# A nanobody against the helices and strand of RelE

A tyrosine stands out on one helix of the addiction module toxin RelE from Coriobacteriaceae. Its aromatic ring belongs to a site that also offers leucines, charged side chains and a short β-strand.

Target sequence: MHRYEILATRRFEDDLDTALSWRLREVGRSSAARLYSTYLSKLDTLETFPLLGGRVEGSEYRCTAIGGYIAVYSVDEAARVVTLMRLFHMSADWRARLLADEIEDRPN

Starting nanobody sequence: QLQLVESGGGLVQAGGSMRLSCAASGSIFGAFMGWHRQAPGKQRELVAAITKGTTVEDDSVKGRFTISRDNTKNTVYLQMNSLKVEDTAVYYCARLPSSGVGREYWGQGTQVTVSS

The predicted pose of the binder on its target:
């Protein structure tokens, strides 16, 4: 079975960069390195098992944990593509933020 | 298809220095890039990574290794100082998925051997 391709939105890349920077600044280099390693491991898993994450109620998105964060992603099964959309801290009200961001992030 | 080619490995005495290079066949601007290593009998582990706005490094190499990039040359570097025998491994360059790139890419690896 062909592995899924993984894309990341610019917003996801910014979210991850923010998370890594925060971990580095507020916890330490080990914590940031572990987050990055956990992210790499999750990418490998998603390439093979893209539907492992639970559905996000009220959307077409799925979510999965990456360390202390929730990655929100979409799956196009016909194209065999996973698109990483957002990365939120687990303690944030991320479902509300996700739904609000979709409205606010409309293309110009 | 993007290709990553590591170079700069070899034999070095403990306490010495070495710089690894990872040349990419296409633009790495804005990409999350990393160096990983796999020692005999061990799992591959993250050494250092560079993102858009930050760098991270594993505690085992803290203060000794520095990752950097030159976007105009599409090259990522790992400067390794104060090398120890336990740094002996095959070192791999990796690029993570980004906007417009549909998968992670790995180089073939370069051997670093640190002798006592």
């Amino acid at each position: 079975m062909h592995r899924y391709e993984i894309l990341a939105t610019r917003r996801f890349e910014d979210d991850l960069d923010t998370a890594l920077s925060w971990r580095l600044r507020e916890v330490g280099r080990s914590s940031a390195a572990r987050l990055y390693s956990t992210y790499l491991s999750k990418l490998d898993t998603l390439e093979t098992f893209p539907l492992l994450g639970g559905r996000v109620e009220g959307s077409e998105y799925r979510c999965t944990a990456i360390g202390g964060y929730i990655a929100v992603y979409s799956v196009d099964e016909a194209a065999r593509v996973v698109t990483l959309m957002r990365l939120f801290h687990m303690s944030a009200d991320w479902r509300a933020r996700l739904l609000a961001d979709e409205i606010e992030d409309r293309p110009n | 298809q993007l290709q990553l080619v590591e170079s700069g490995g070899g034999l070095v005495q403990a306490g010495g220095s070495m710089r690894l290079s990872c040349a990419a066949s296409g633009s790495i601007f804005g990409a999350f890039m990393g160096w990983h290593r796999q020692a005999p009998g061990k799992q591959r582990e993250l050494v250092a990574a560079i993102t858009k706005g930050t760098t991270v490094e594993d505690d085992s190499v803290k203060g000794r290794f520095t990752i950097s990039r030159d976007n105009t040359k599409n090259t990522v570097y790992l400067q390794m100082n104060s090398l120890k025998v336990e740094d002996t491994a095959v070192y791999y360059c990796a690029r993570l998925p980004s906007s417009g790139v549909g998968r992670e890419y790995w180089g073939q690896g370069t051997q670093v051997t640190v002798s006592s």

That tyrosine is target Y36. Numbering runs sequentially along each chain, with no antibody scheme. All structures and binding effects described here are computed predictions, and none has been measured. In each round, a script makes one substitution in the incumbent, the best design so far.

## The CDR3 loop

Q: In round 1, what does G102N do in the binder's CDR3?

A: It ranks about level with the start, which remains the incumbent. Neither design is placed reliably on the target, so there are no contacts to compare.

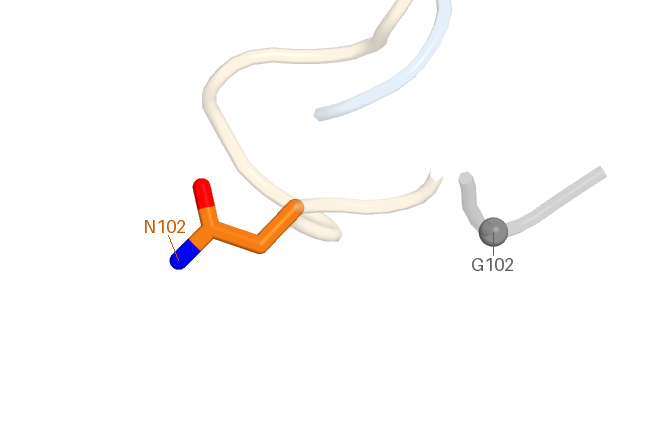
G102N, with the old binder overlaid on the new pose, shows the old side chain in gray and the new in orange, while target residues, blue in close-ups, are too distant to draw. Each close-up shows one of several predicted models, with close polar atoms joined by dashes; the text goes by what most predictions agree on, which may be fewer bonds.

Q: Round 2 puts a negative charge in the same loop. How does S98D fare?

A: It scores below the start and is dropped. The pose stays uncertain, leaving no contacts to explain the decline.

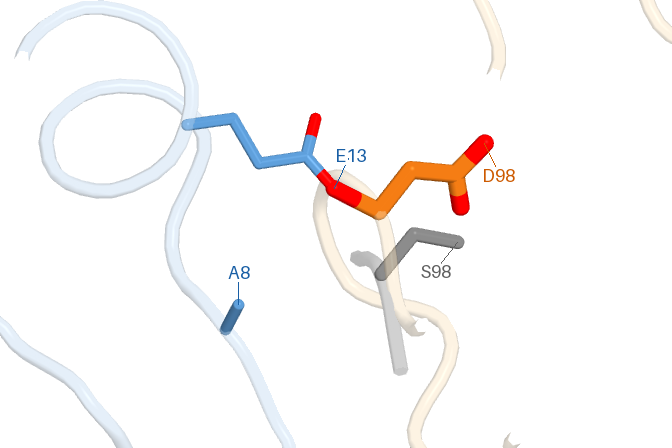
S98D is shown with target A8 and E13.

Q: What comes of L96Y, an aromatic ring for a CDR3 leucine, in round 3?

A: It ranks far higher and becomes the incumbent. The binder now has a well-defined pose, with its Y96 resting against target Y36 and L40. The broad ring probably covers this hydrophobic patch better than leucine can.

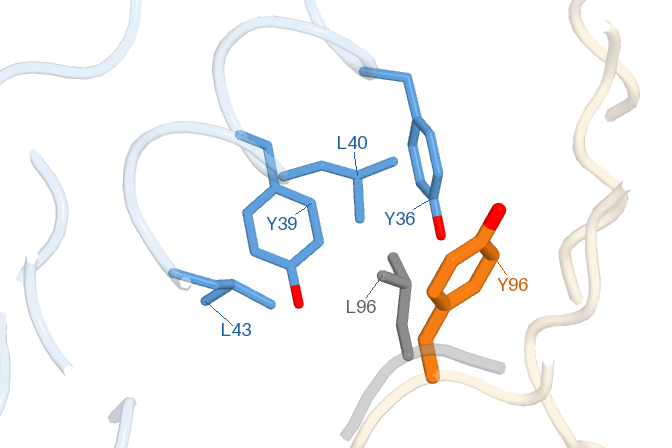
L96Y appears with target Y36, Y39, L40 and L43.

## The loops along the helices and strand

Q: Round 4 moves to CDR2. What is the effect of E57Y?

A: It is predicted to be harmless, but brings no gain and is not kept. Binder E57 forms a salt bridge with target R29, whereas tyrosine only grazes target A33. A new hydrogen bond from binder T54 to target D17 may offset the loss.

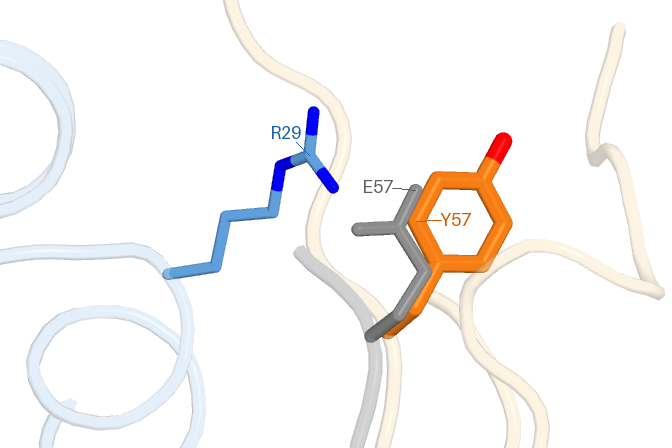
E57Y is drawn beside target R29.

Q: What happens when S99A removes a CDR3 hydroxyl in round 5?

A: The ranking hardly moves, and the incumbent stays. Both residues hydrogen-bond to target A8 and E13 through their own backbone, which probably makes the hydroxyl dispensable. Alanine also leans on target R10, without evident benefit.

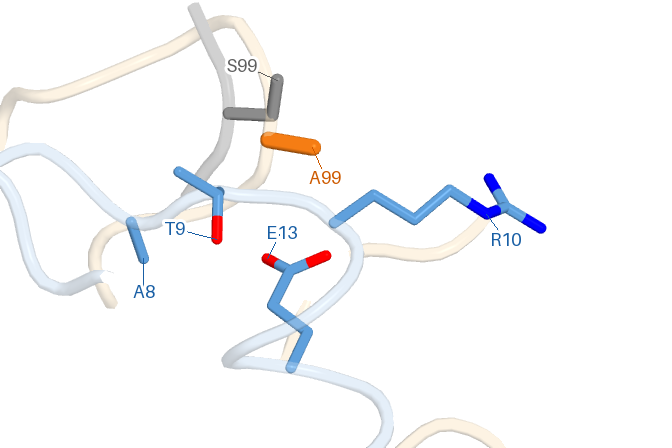
S99A is shown with target A8, T9, R10 and E13.

Q: Round 6 adds a hydroxyl in CDR1. How does F32Y compare?

A: The calculation strongly disfavors it. Binder F32 nestles against target E13, L16 and Y36, while the variant has no dependable pose. The pocket may have neither room nor a suitable partner for the hydroxyl.

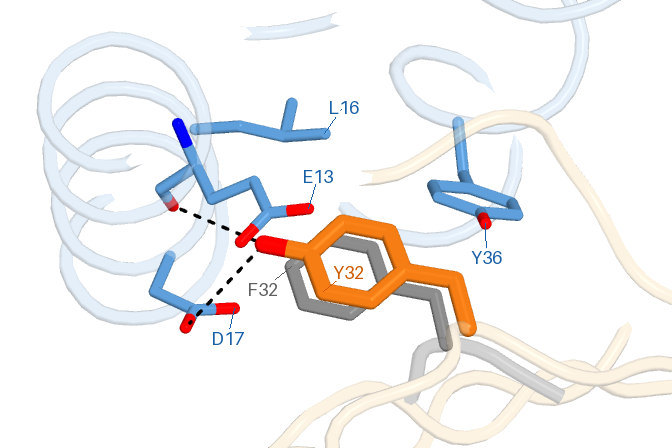
F32Y appears among target E13, L16, D17 and Y36.

Q: What does R103P do to CDR3 in round 7?

A: It scores far below the incumbent. The arginine merely brushes target E5 and I6, yet with proline the pose becomes uncertain. Such light contacts explain little, so the cause may be proline's restriction of the loop backbone.

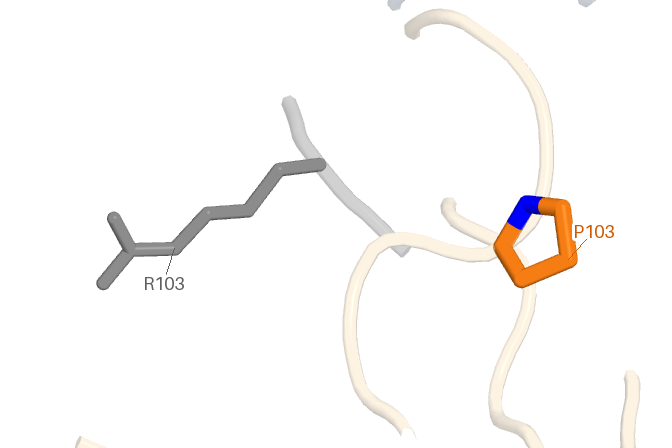
The R103P variant is overlaid on the earlier pose, with no target residue near enough to draw.

Q: Round 8 returns to binder S98. Where does S98F rank?

A: Far lower than the incumbent. Serine sits at the fringe of target L7, A8 and E13, and phenylalanine leaves the binder without a reliable placement. A large ring may not fit where the loop approaches the strand.

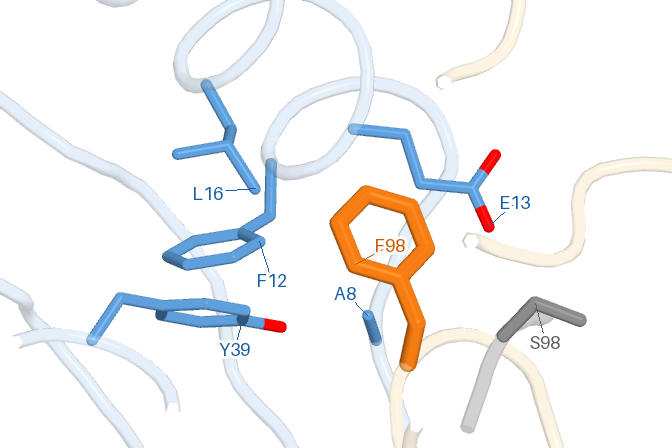
S98F is drawn with target A8, F12, E13, L16 and Y39.

Q: How does the CDR2 substitution T51Y do in round 9?

A: It is predicted to be very harmful. Like threonine, tyrosine hydrogen-bonds to target D17, and it also reaches target L20 and Y36. However, the pose shifts: binder F32 loses target E13 and L16, and binder A49 loses target Y36. The new contacts seem to come at the expense of more useful ones.

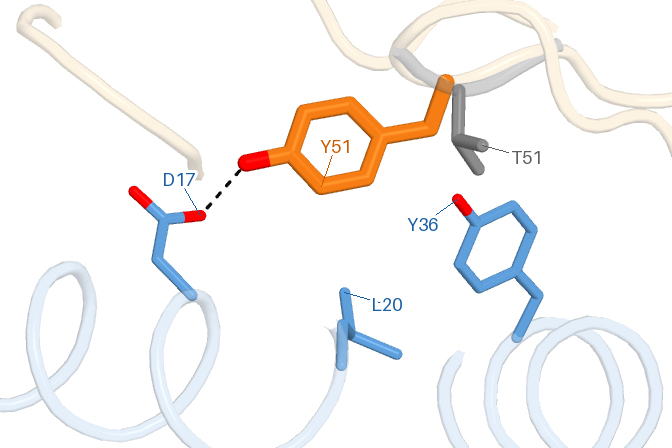
T51Y is shown with target D17, L20 and Y36, the old binder overlaid on the new pose.

Q: In round 10, G100T gives a CDR3 glycine a branched side chain. What follows?

A: The design scores far above the incumbent and replaces it, carrying L96Y/G100T. Neither residue at position 100 keeps steady contact with the target. Elsewhere, binder S98 gains a backbone hydrogen bond with target A8, and binder E104 is no longer near the like charge of target E47. Threonine is less flexible than glycine and may steady a loop shape that suits the strand.

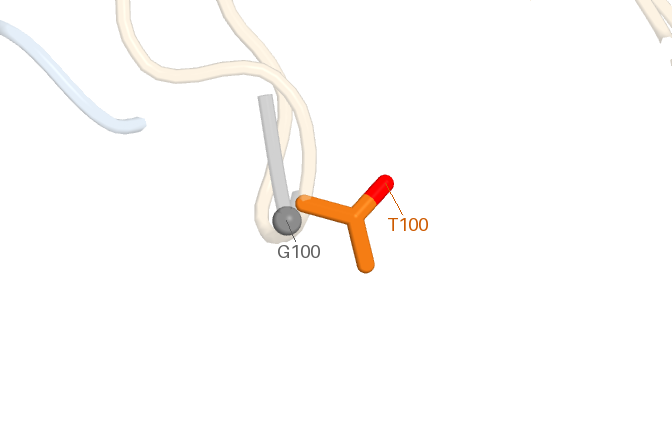
G100T is shown with no target residue in drawing range.

## CDR1 and CDR2 on the helical face

Q: What does an acid in CDR1, F32D, bring in round 11?

A: It ranks far lower. Aspartate touches and hydrogen-bonds to target Y36, but gives up phenylalanine's packing against target E13 and L16. Among other shifts, binder E104 again approaches target E47. A short, charged side chain is probably a poor replacement for a ring lying beside a leucine and a glutamate.

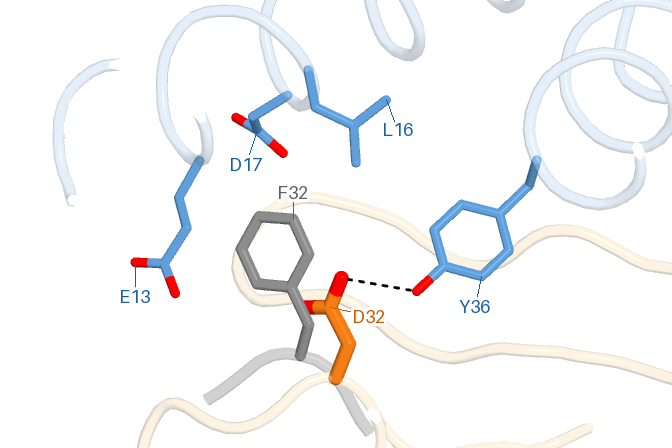
F32D appears with target E13, L16, D17 and Y36.

Q: Round 12 tries G53T in CDR2. How does it score?

A: About the same as the incumbent, so glycine stays. Glycine hydrogen-bonds to target D17 through its backbone, and threonine both bonds to and rests against that residue. Binder P97 loses contact with target L7, but the changes have little net effect.

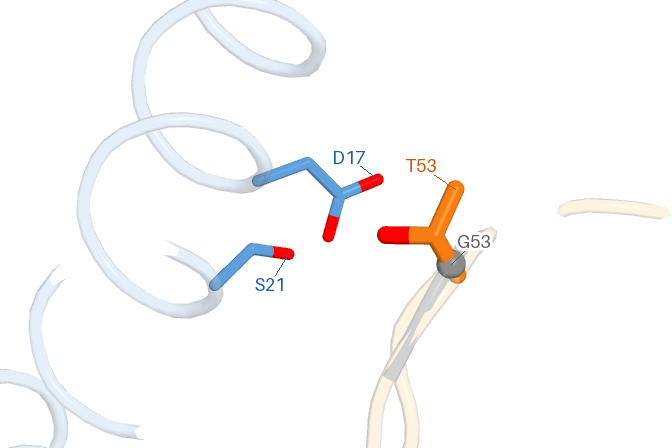
G53T is drawn beside target D17 and S21.

Q: What about V56Y, further along CDR2, in round 13?

A: It is heavily disfavored by the calculation. Valine fits against target A32, A33 and Y36, whereas the tyrosine variant finds no trustworthy pose. Small alanines let a binder come close to a helix, which likely leaves little space for a ring.

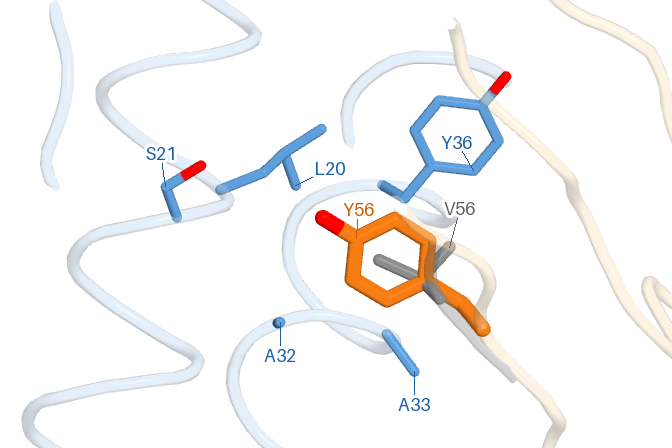
V56Y is shown with target L20, S21, A32, A33 and Y36.

## The strand edge and its neighboring helices

Q: Round 14 makes S98Y in the L96Y/G100T design. What is the result?

A: It scores far below the incumbent. Serine pairs backbone to backbone with target A8. Tyrosine, in a different pose, lies against target E13, L16, D17 and L20 and hydrogen-bonds to D17 and Y39. Together with S98D and S98F, this suggests that the position needs a small, neutral residue.

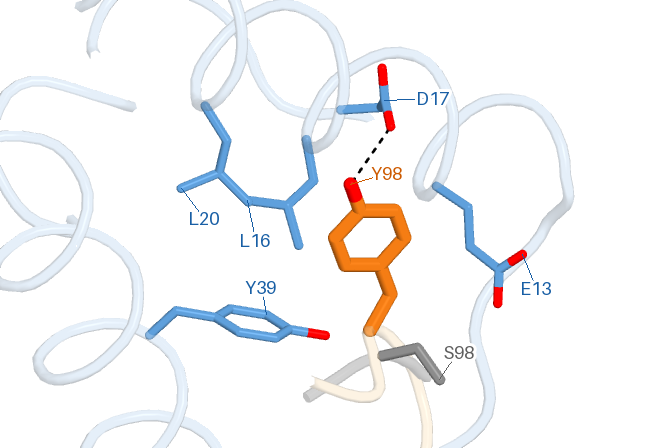
S98Y appears with target E13, L16, D17, L20 and Y39, the old binder overlaid on the new pose.

Q: How does G102Q fare in round 15?

A: It ranks lower. Glycine only skims target E5, I6 and L7, while glutamine makes a backbone hydrogen bond with I6 and touches L7. Meanwhile, binder P97 loses L7 and binder E104 nears target E47. These mixed changes give no clear cause, and the neutral G102N result comes from a design with no settled pose.

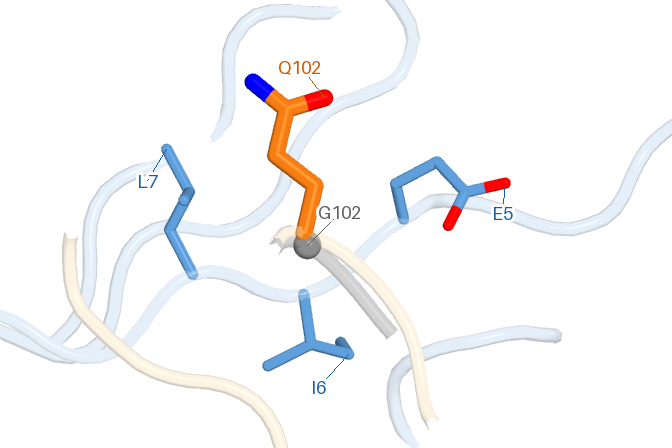
G102Q is drawn with target E5, I6 and L7.

Q: In round 16, what does exchanging a CDR3 proline through P97V do?

A: The substitution is predicted to be harmful. Proline contacts target I6, L7 and L43, and valine retains only I6, although binder S99 gains contact with target T9. The proline ring may both shape the loop and fill the space between strand and helix.

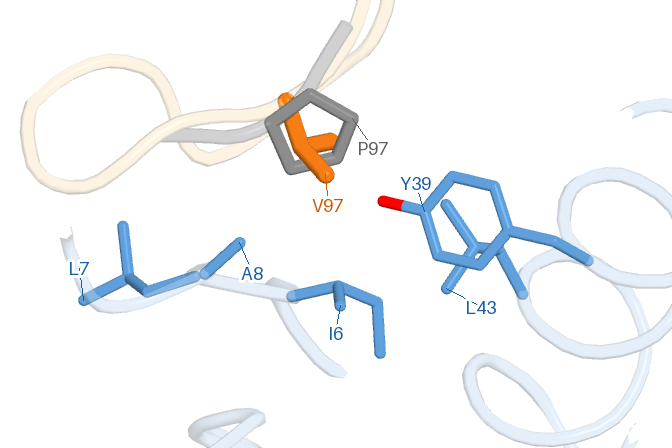
P97V is shown with target I6, L7, A8, Y39 and L43.

Q: Round 17 puts a positive charge in CDR1. How does F32K rank?

A: Far lower than the incumbent. Phenylalanine lies against target E13 and L16, whereas the lysine variant cannot be placed reliably, despite the acidic residues nearby. With tyrosine and aspartate also strongly disfavored, the pocket appears to prefer a nonpolar ring.

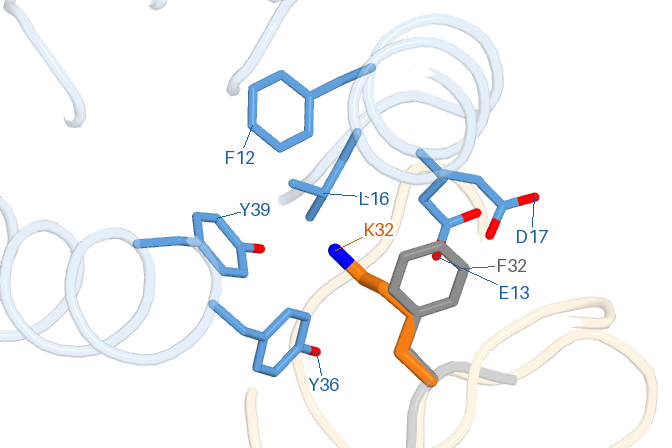
The F32K variant is overlaid on the earlier pose, with target F12, E13, L16, D17, Y36 and Y39.

Q: Round 18 removes a CDR3 charge with E104T. Where does it land?

A: It ranks higher and becomes the incumbent. The glutamate lies near target D44, another negative charge, while threonine makes no lasting target contact. Relief of repulsion is the likely reason, and the gain comes even though binder P97 loses contact with target L7.

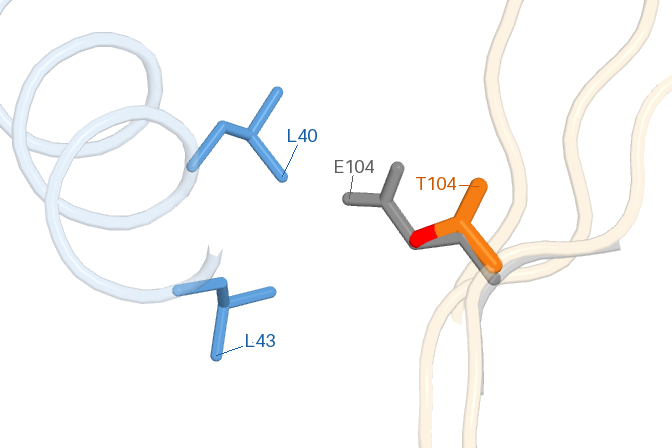
E104T is drawn with target L40 and L43.

## The whole interface

The best design overall carries L96Y/G100T/E104T. It ranks far higher than the start, and its interface is predicted with confidence.

Final nanobody sequence: QLQLVESGGGLVQAGGSMRLSCAASGSIFGAFMGWHRQAPGKQRELVAAITKGTTVEDDSVKGRFTISRDNTKNTVYLQMNSLKVEDTAVYYCARYPSSTVGRTYWGQGTQVTVSS

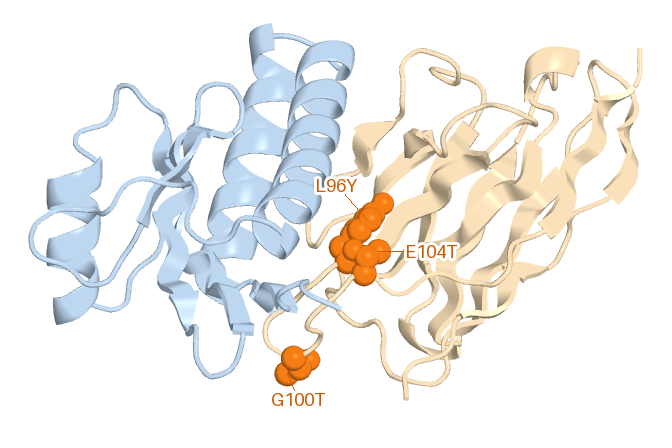
The final complex shows the target in pale blue and the binder in pale orange, with the side chains of L96Y/G100T/E104T as orange spheres.

The predictions favor a binder that surrounds target Y36 with hydrophobic side chains of fitting size. Binder Y96 spans target Y36 and L40, while F32 supplies a nonpolar ring against target E13, L16 and Y36. Binder L46, A49 and the compact V56 complete the cluster. At its rim, binder T51 and G53 hydrogen-bond to target D17, and D59 to target S30. The salt bridge from binder E57 to target R29 appears replaceable.

Along the strand, the calculation favors backbone pairing, from binder S98 and S99 to target A8 and from G102 to target I6. It prefers proline at binder position 97, threonine over glycine at 100, and neutral threonine over glutamate at 104, near the target's acids. It disfavors a hydroxyl or charge at 32, aromatic bulk at 51, 56 or 98, an acid at 98, glutamine at 102 and proline at 103.